An aspartate at the start of a helix stands out in the site considered here, where its carboxylate offers a charged hydrogen-bond acceptor beside a short loop. It belongs to the target, a YhbY family RNA-binding protein from Erysipelothrix, and the binder is a nanobody. All structures and changes in binding described here come from calculation, not from experiment.

The target sequence, which may be one domain of the protein, is: MLSNADKKKLRSIAHEEKAIVQIGKNGITDTVLESFENALLAHNLVKINLLKSAPVTTDDVAQVLVDQFSVDVISNVGRVLIVYRYNKEGRIII

The starting nanobody sequence is: EVQLVESGGGLVQAGGSLRLSCVASGIDIDDNILAWYRQPPGNERDWVATISRSLIKYADSVKGRFTVSRDNAKNTLYLQMNSLEPEDTATYYCWDASYGIWGQGTLVTVSS

Here is the predicted structure of the unmutated complex.
Amino acid sequence: MLSNADKKKLRSIAHEEKAIVQIGKNGITDTVLESFENALLAHNLVKINLLKSAPVTTDDVAQVLVDQFSVDVISNVGRVLIVYRYNKEGRIII
Amino acid sequence: EVQLVESGGGLVQAGGSLRLSCVASGIDIDDNILAWYRQPPGNERDWVATISRSLIKYADSVKGRFTVSRDNAKNTLYLQMNSLEPEDTATYYCWDASYGIWGQGTLVTVSS
Repeated sequence: MLSNADKKKLRSIAHEEKAIVQIGKNGITDTVLESFENALLAHNLVKINLLKSAPVTTDDVAQVLVDQFSVDVISNVGRVLIVYRYNKEGRIII
Repeated sequence: EVQLVESGGGLVQAGGSLRLSCVASGIDIDDNILAWYRQPPGNERDWVATISRSLIKYADSVKGRFTVSRDNAKNTLYLQMNSLEPEDTATYYCWDASYGIWGQGTLVTVSS
């Protein structure tokens, strides 16, 4: 479980990260989950952007990702969700 | 109107089996990400299993005992629960992650 200090550091790093997954009108699909897992393995810090057309909330998305991929939620503001998963071989080690 | 309705809950002895159903109406579940969650008495809702076209995943606590499946022709999600334990006692909910819709839940009680 990440501390508040760790989360603050990860939010700072996230401003410069380009690993973005978008969720649109079809909600959370197999393609979205595949794109997310690939991004998480490559970068271990991932931004998820929900388009206005998305039928789900960032809370819904966070629940799926925490439950299925064991991620930590770093930020959940507006339509942007930022998550992190520790990986000893990952690019971002906290 | 989009609706998910769970059924099949009840009282069962430890070691027993139950099969839960979740029938969807107003949507086609064919390509959706579907999940089962459970809420034990006095506790938070816990993830149980997820199924999609390409993926099936289980929580560690149920792996090997529970099987999720679906029948797209009947627009129904299933949860087969075997080797039930008292700690499996909970209200079980189905969830359509593609639409963000929850069912109303079905109670499972496992007695020792």

Numbering runs sequentially along each chain and follows no antibody scheme. The aspartate is target D30, and in the starting model it accepts hydrogen bonds from the nanobody's CDR2, through the side chain of S52 and the backbones of R53 and S54. Nearby, I33 of CDR1 lies against target I28, T29, D30 and L33, while S98 of CDR3 bonds to the backbone of target I28. The other side of the site is a helix carrying target D60, Q63, V64, D67 and Q68, which is met by nanobody T50, K57 and W95 and by the framework aromatics Y37, W47 and W102. Each variant is made from, and compared with, the best design so far, called the parent.

The first mutation, S54F, replaces a CDR2 serine whose backbone bonds to target D30. Predicted binding is reduced. The variant has no reliably modelled pose, so its contacts are unknown, but a large aromatic ring may be hard to fit into a turn so close to the carboxylate.

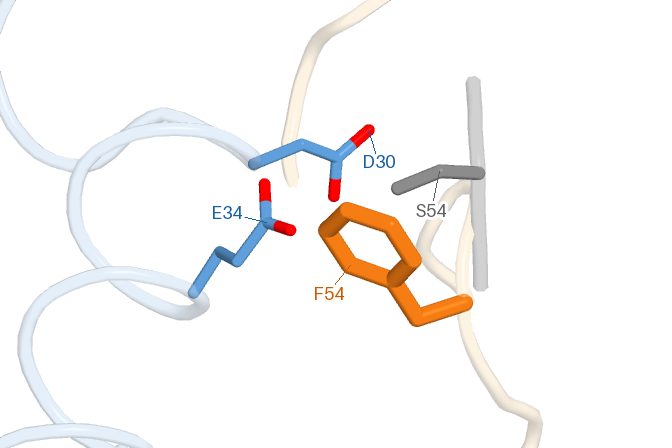
S54F beside target D30 and E34, with the old side chain in gray, the new one in orange and target residues in blue. Only one of the repeated predictions is pictured each time, with dashes for its possible hydrogen bonds; the text follows the consensus of the predictions, so the two can differ.

S52H alters the nearby serine whose hydroxyl bonds to target D30. This variant is expected to be a weaker binder, and its placement on the target is uncertain. Histidine can also donate a hydrogen bond, but its ring probably needs more room than the serine occupies.

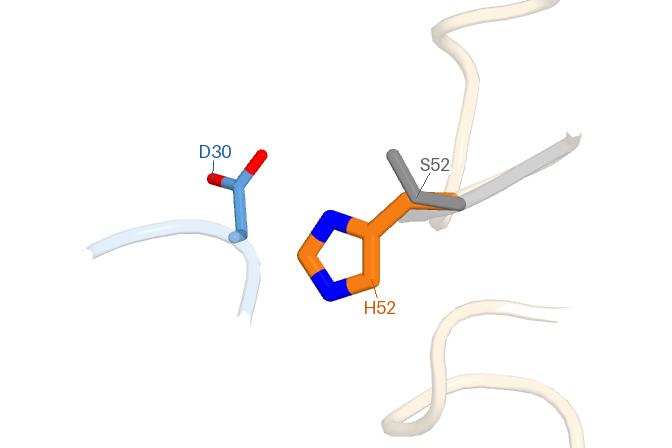
S52H, shown with target D30.

In CDR1, I33V removes a methyl group from the side chain resting on target I28, T29, D30 and L33. The mutation is predicted to be advantageous, and it is carried forward. Valine keeps the contacts with I28, T29 and L33 but not with D30. Elsewhere, nanobody A97 gains a backbone-to-backbone hydrogen bond with target I28, and nanobody Y37 no longer packs against target D67. The smaller side chain may let CDR3 settle closer to the target loop.

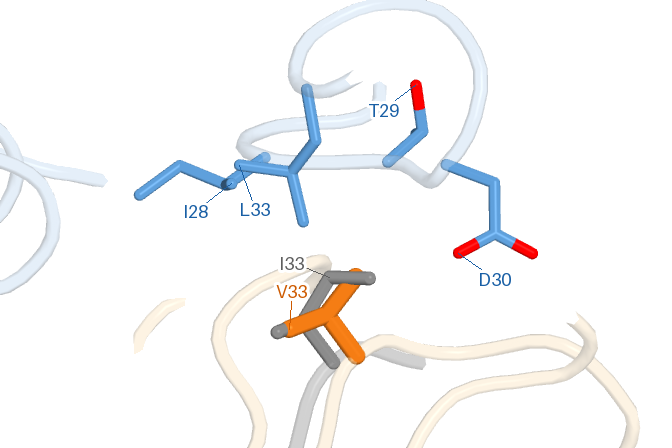
I33V among target I28, T29, D30 and L33.

S54D places a carboxylate at a CDR2 position that, in the new parent, hydrogen-bonds to target D30. Predicted binding is sharply reduced. No dependable pose emerges, although the chemistry suggests a cause: a donor has been exchanged for a negative charge next to a residue that is itself negative.

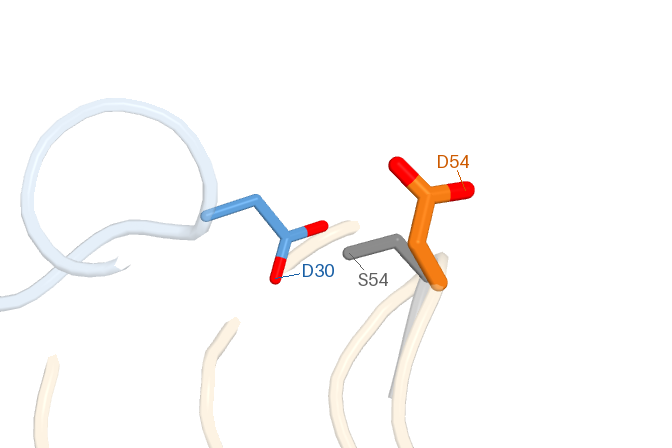
S54D, shown with target D30.

In CDR3, S98T adds a methyl group to the serine bonded to the backbone of target I28. Predicted binding is essentially unchanged, and the parent stays. Threonine makes the same bond, so the hydroxyl appears to do the same job with or without the branch.

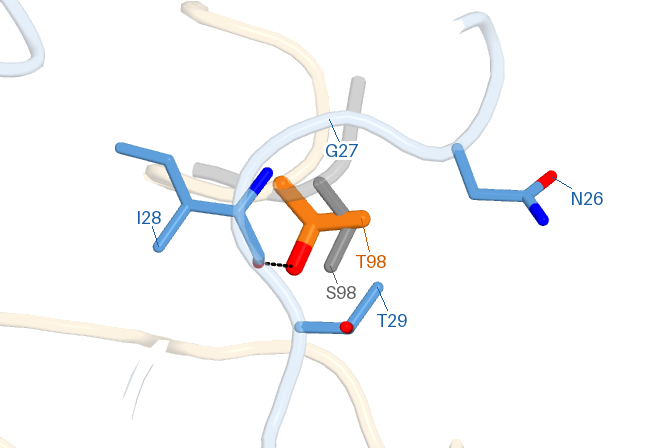
S98T alongside target N26, G27, I28 and T29.

S98D exchanges the same serine, with its bond to the target I28 backbone, for an acidic residue. The result is expected to be a weaker binder. The nanobody adopts a different pose, in which D98 lies against target A42 and makes a backbone hydrogen bond to target H43. An ionized aspartate cannot donate a hydrogen bond through its side chain, which may make it a poor partner for the loop's carbonyl groups.

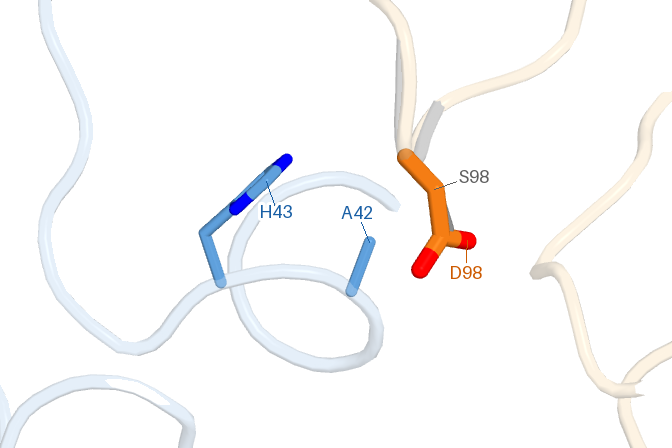
S98D near target A42 and H43, with the old binder laid onto the new pose.

R53H changes a CDR2 arginine that, in this parent, meets target D30 through both a backbone hydrogen bond and a salt bridge. The mutation is predicted to be damaging, and the complex cannot be modelled with confidence. Histidine is shorter and mostly neutral, so it would be unlikely to preserve the charge pairing.

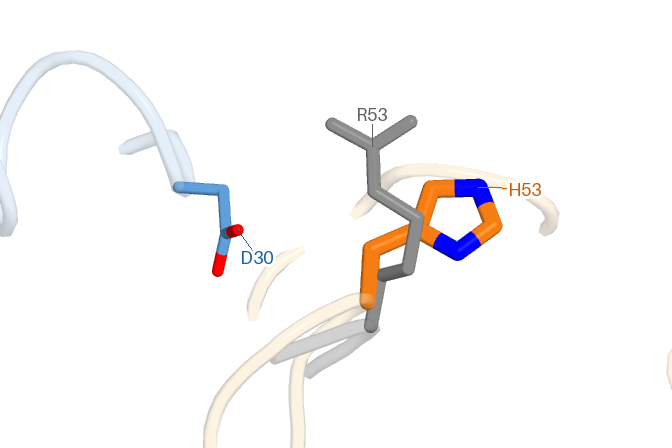
R53H, shown with target D30.

V33Y puts an aromatic ring in place of the CDR1 valine that touches target I28, T29 and L33. Predicted binding is reduced. The tyrosine retains I28 and L33, loses T29, and extends to target V64 and Q68, forming a hydrogen bond with the latter. These new contacts evidently do not compensate, perhaps because a bulky residue here hinders the close approach of the surrounding loops.

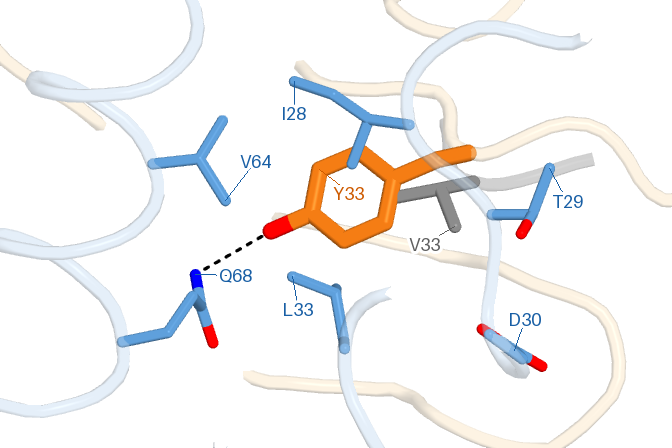
V33Y with target I28, T29, D30, L33, V64 and Q68.

K57T shortens the CDR2 lysine that bonds to the backbone of target Q68. A weaker binder is expected, and the modelling does not settle on a pose. Lysine can carry a positive charge to an exposed carbonyl at the end of a helix, whereas threonine probably falls short.

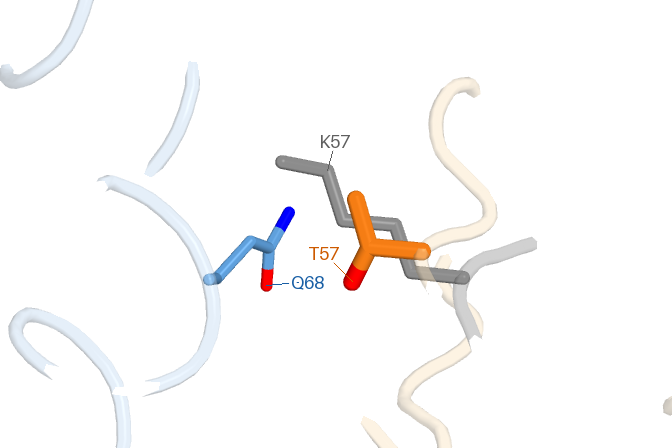
K57T, shown with target Q68.

G100D introduces a side chain at a CDR3 glycine that only grazes target P55 and V56. This is predicted to be severely damaging. Without a trustworthy pose the cause remains open: the loop may need glycine's flexibility, there may be no room for a side chain, or the charge may be repelled by target D60.

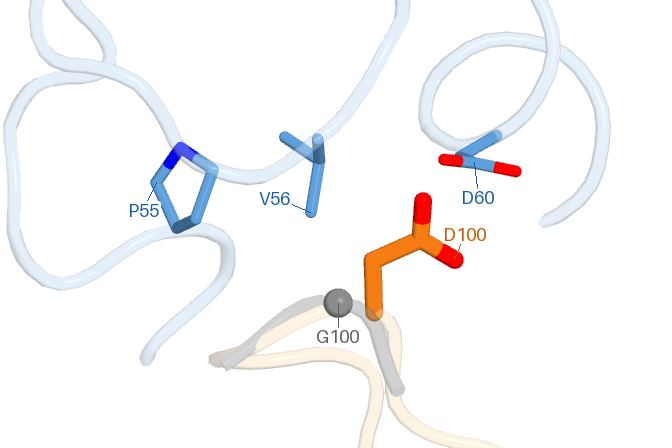
G100D near target P55, V56 and D60.

L55S substitutes a small polar residue for a CDR2 leucine that has no consistent contact with the target in this parent. The variant is expected to be a much weaker binder, and it has no well-defined position on the target. The parent's contacts do not explain this, though the leucine may help to shape CDR2 or shield the edge of the interface.

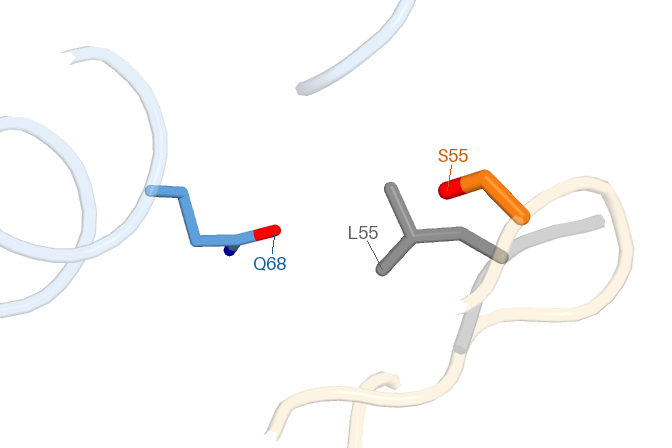
L55S, shown with target Q68.

At the base of CDR2, T50H replaces a threonine that both rests against target Q68 and hydrogen-bonds to it. Predicted binding is reduced, with the pose again unresolved. A plausible reading is that the imidazole crowds a space suited to a compact hydroxyl-bearing residue.

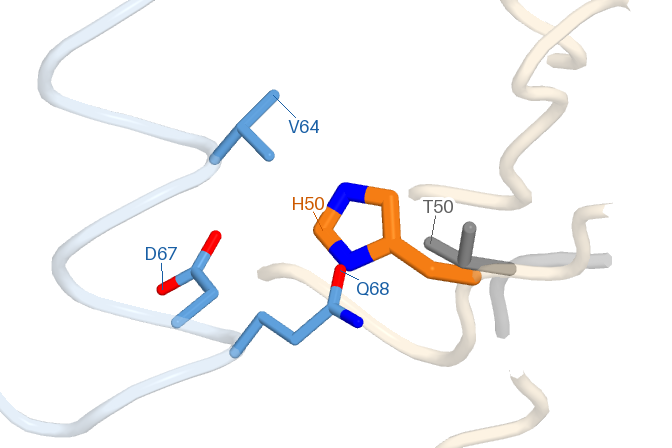
T50H facing target V64, D67 and Q68.

S98N offers an amide in place of the CDR3 hydroxyl bonded to the backbone of target I28. Predicted binding is greatly improved, and this variant becomes the parent. The asparagine bonds instead to the backbone of target N26 and lies against target T29, while nanobody V33 loses contact with target I28. Like serine and threonine, and unlike the similarly sized aspartate, asparagine is a neutral donor. Its longer reach may give it a better match to the loop backbone.

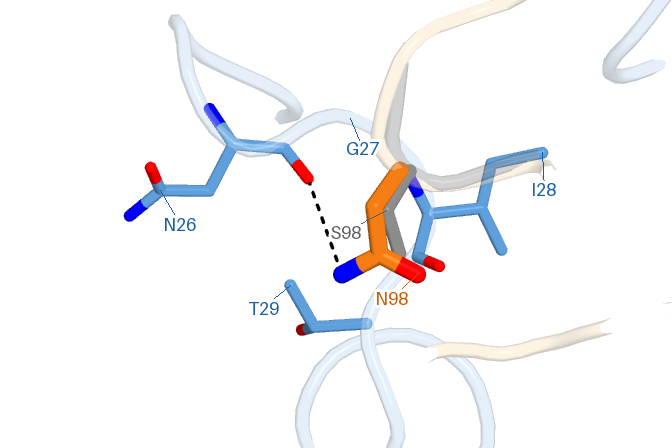
S98N alongside target N26, G27, I28 and T29.

S52I puts a branched hydrocarbon where the CDR2 serine bonds to target D30. The mutation is predicted to be highly damaging. Isoleucine packs against target D30 and L33, and nanobody R53 gains a salt bridge with D30, but the hydrogen bonds to D30 from position 52, the R53 backbone and S54 all disappear. Nanobody W47 also loses contact with target Q68. The larger side chain seems to disrupt the whole arrangement of donors around the carboxylate.

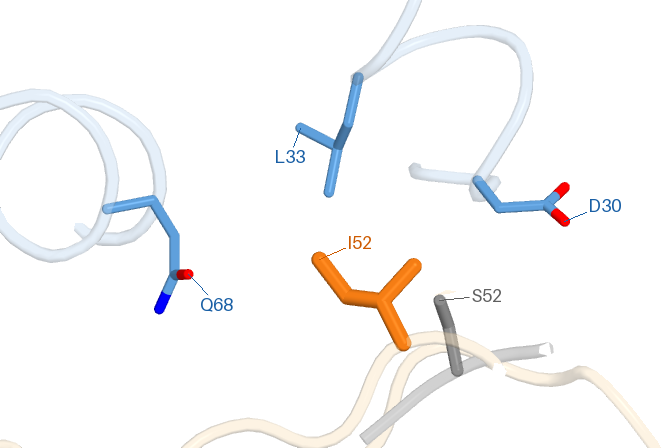
S52I with target D30, L33 and Q68.

Y99T trims a CDR3 tyrosine that makes only glancing contact with target P55. This variant is expected to be a stronger binder, and it becomes the parent. Threonine touches P55 just as lightly, but nanobody N98 gains a backbone-to-backbone bond with target G27, and nanobody V33 now contacts target D30. The benefit therefore appears indirect, possibly reflecting a better-seated CDR3.

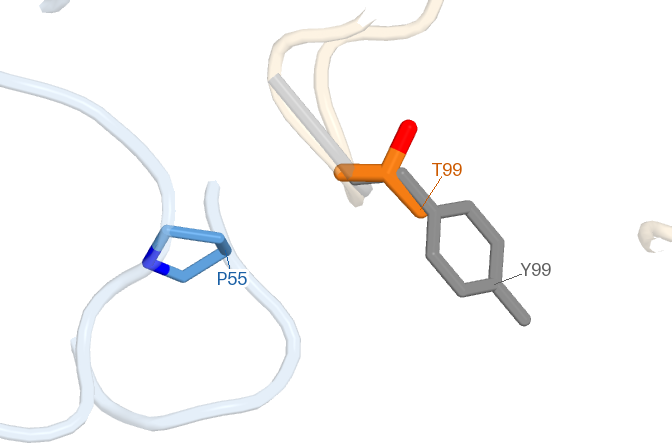
Y99T, shown with target P55.

L55I rearranges the branching of the CDR2 leucine, which in the current parent lies against target L33. The change is predicted to be tolerated, with no clear gain, so leucine is retained. Isoleucine keeps the L33 contact, suggesting that hydrophobic bulk matters more here than exact shape.

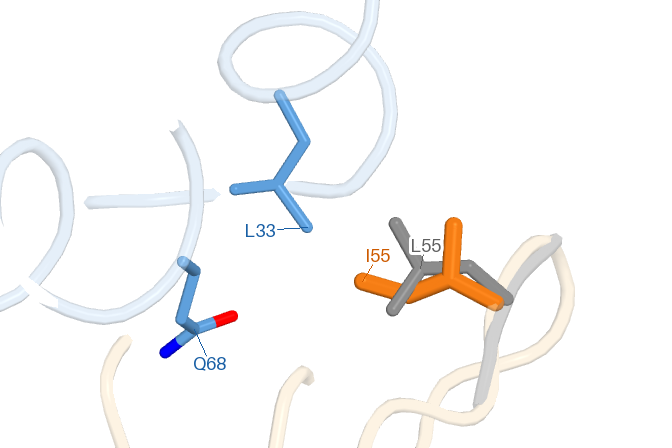
L55I near target L33 and Q68.

S52L presents another aliphatic side chain in place of the serine bonded to target D30. A far weaker binder is expected. Leucine rests against D30 but cannot bond to it, and nanobody S54 loses its own bond to D30, although nanobody N98 gains contact with target T29. Together with the histidine and isoleucine variants, this suggests that position 52 needs to be both small and able to donate a hydrogen bond.

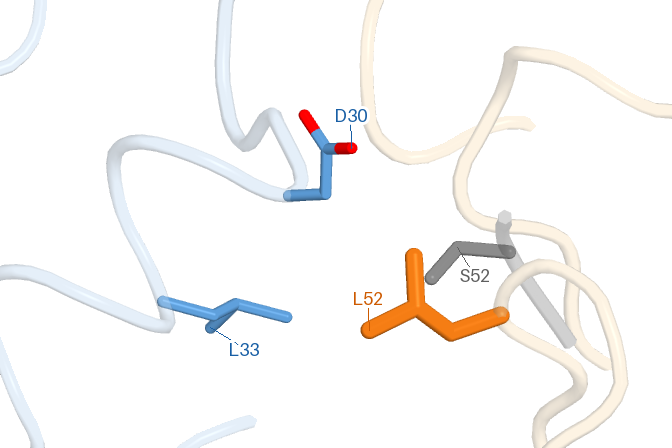
S52L with target D30 and L33.

L55A cuts the CDR2 leucine that contacts target L33 down to a methyl group. Predicted binding is reduced. The alanine is modelled against target P55 instead, and the bonds from nanobody S54 to target D30 and from nanobody N98 to the target N26 backbone are lost. Since isoleucine is tolerated while serine and alanine are not, a large nonpolar residue here probably helps to hold the binder in position.

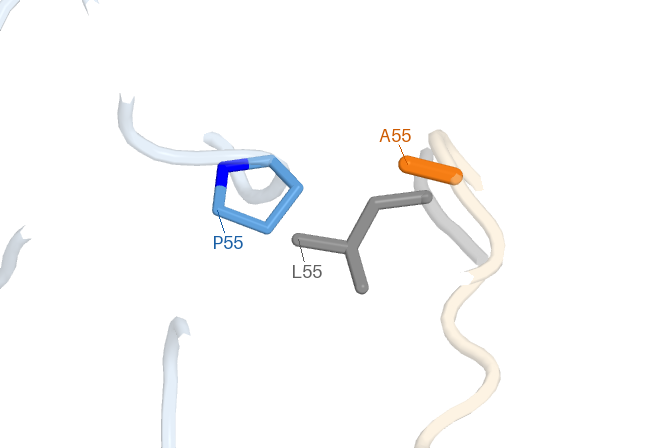
L55A near target P55, with the old binder laid onto the new pose.

V33I restores the original CDR1 isoleucine in place of a valine that now touches target T29, D30 and L33. The reversion is predicted to be strongly damaging. Isoleucine adds contact with target I28, and nanobody K57 comes to rest against target Q68, but the S54 bond to target D30 and the N98 bond to the target N26 backbone are lost. As with tyrosine, extra bulk brings new contacts without benefit, apparently at the expense of the neighbouring loops' fit.

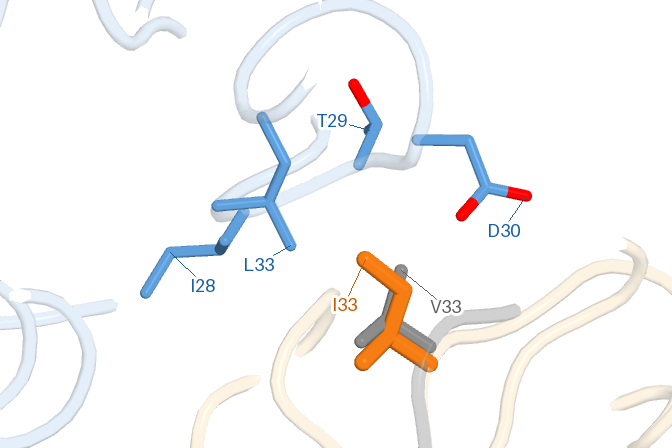
V33I among target I28, T29, D30 and L33.

The best design overall is I33V+S98N+Y99T. It is expected to be a much stronger binder than the starting nanobody, although its modelled interface carries only moderate confidence.

Its sequence is: EVQLVESGGGLVQAGGSLRLSCVASGIDIDDNVLAWYRQPPGNERDWVATISRSLIKYADSVKGRFTVSRDNAKNTLYLQMNSLEPEDTATYYCWDANTGIWGQGTLVTVSS

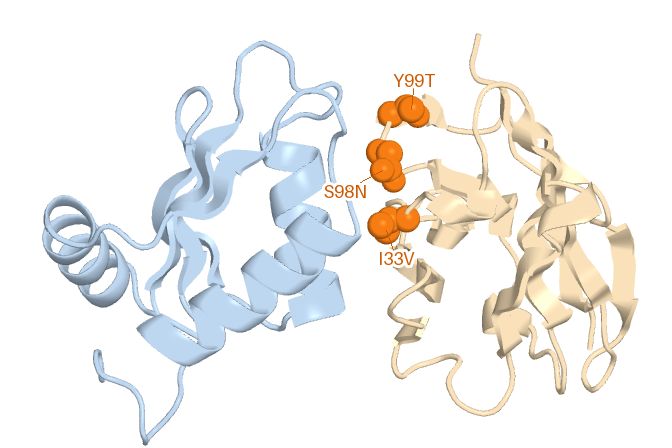
The final complex, with the target in pale blue, the binder in pale orange and the side chains that differ from the start as orange spheres.

The predictions favor a binder that surrounds target D30 with small hydrogen-bond donors, as S52 and S54 do, and keeps arginine at position 53. Along the target loop from N26 to I28, they favor bonding to the backbone, through the main chain of nanobody A97 and through N98, the best of the neutral donors tried at that position. Beside these, threonine is preferred to tyrosine at position 99, and glycine to aspartate at 100. Target L33 is best met by a compact valine at nanobody position 33 and by leucine or isoleucine at 55. Target Q68 suits the short hydroxyl of T50 and the long reach of K57, while nanobody Y37, W47 and W95, which were not varied, cover the rest of that helix. The changes to avoid, on these predictions, are acidic residues at binder positions 54, 98 and 100, added bulk at 33, 50, 52 and 54, and shortening of the side chains at 53, 55 and 57.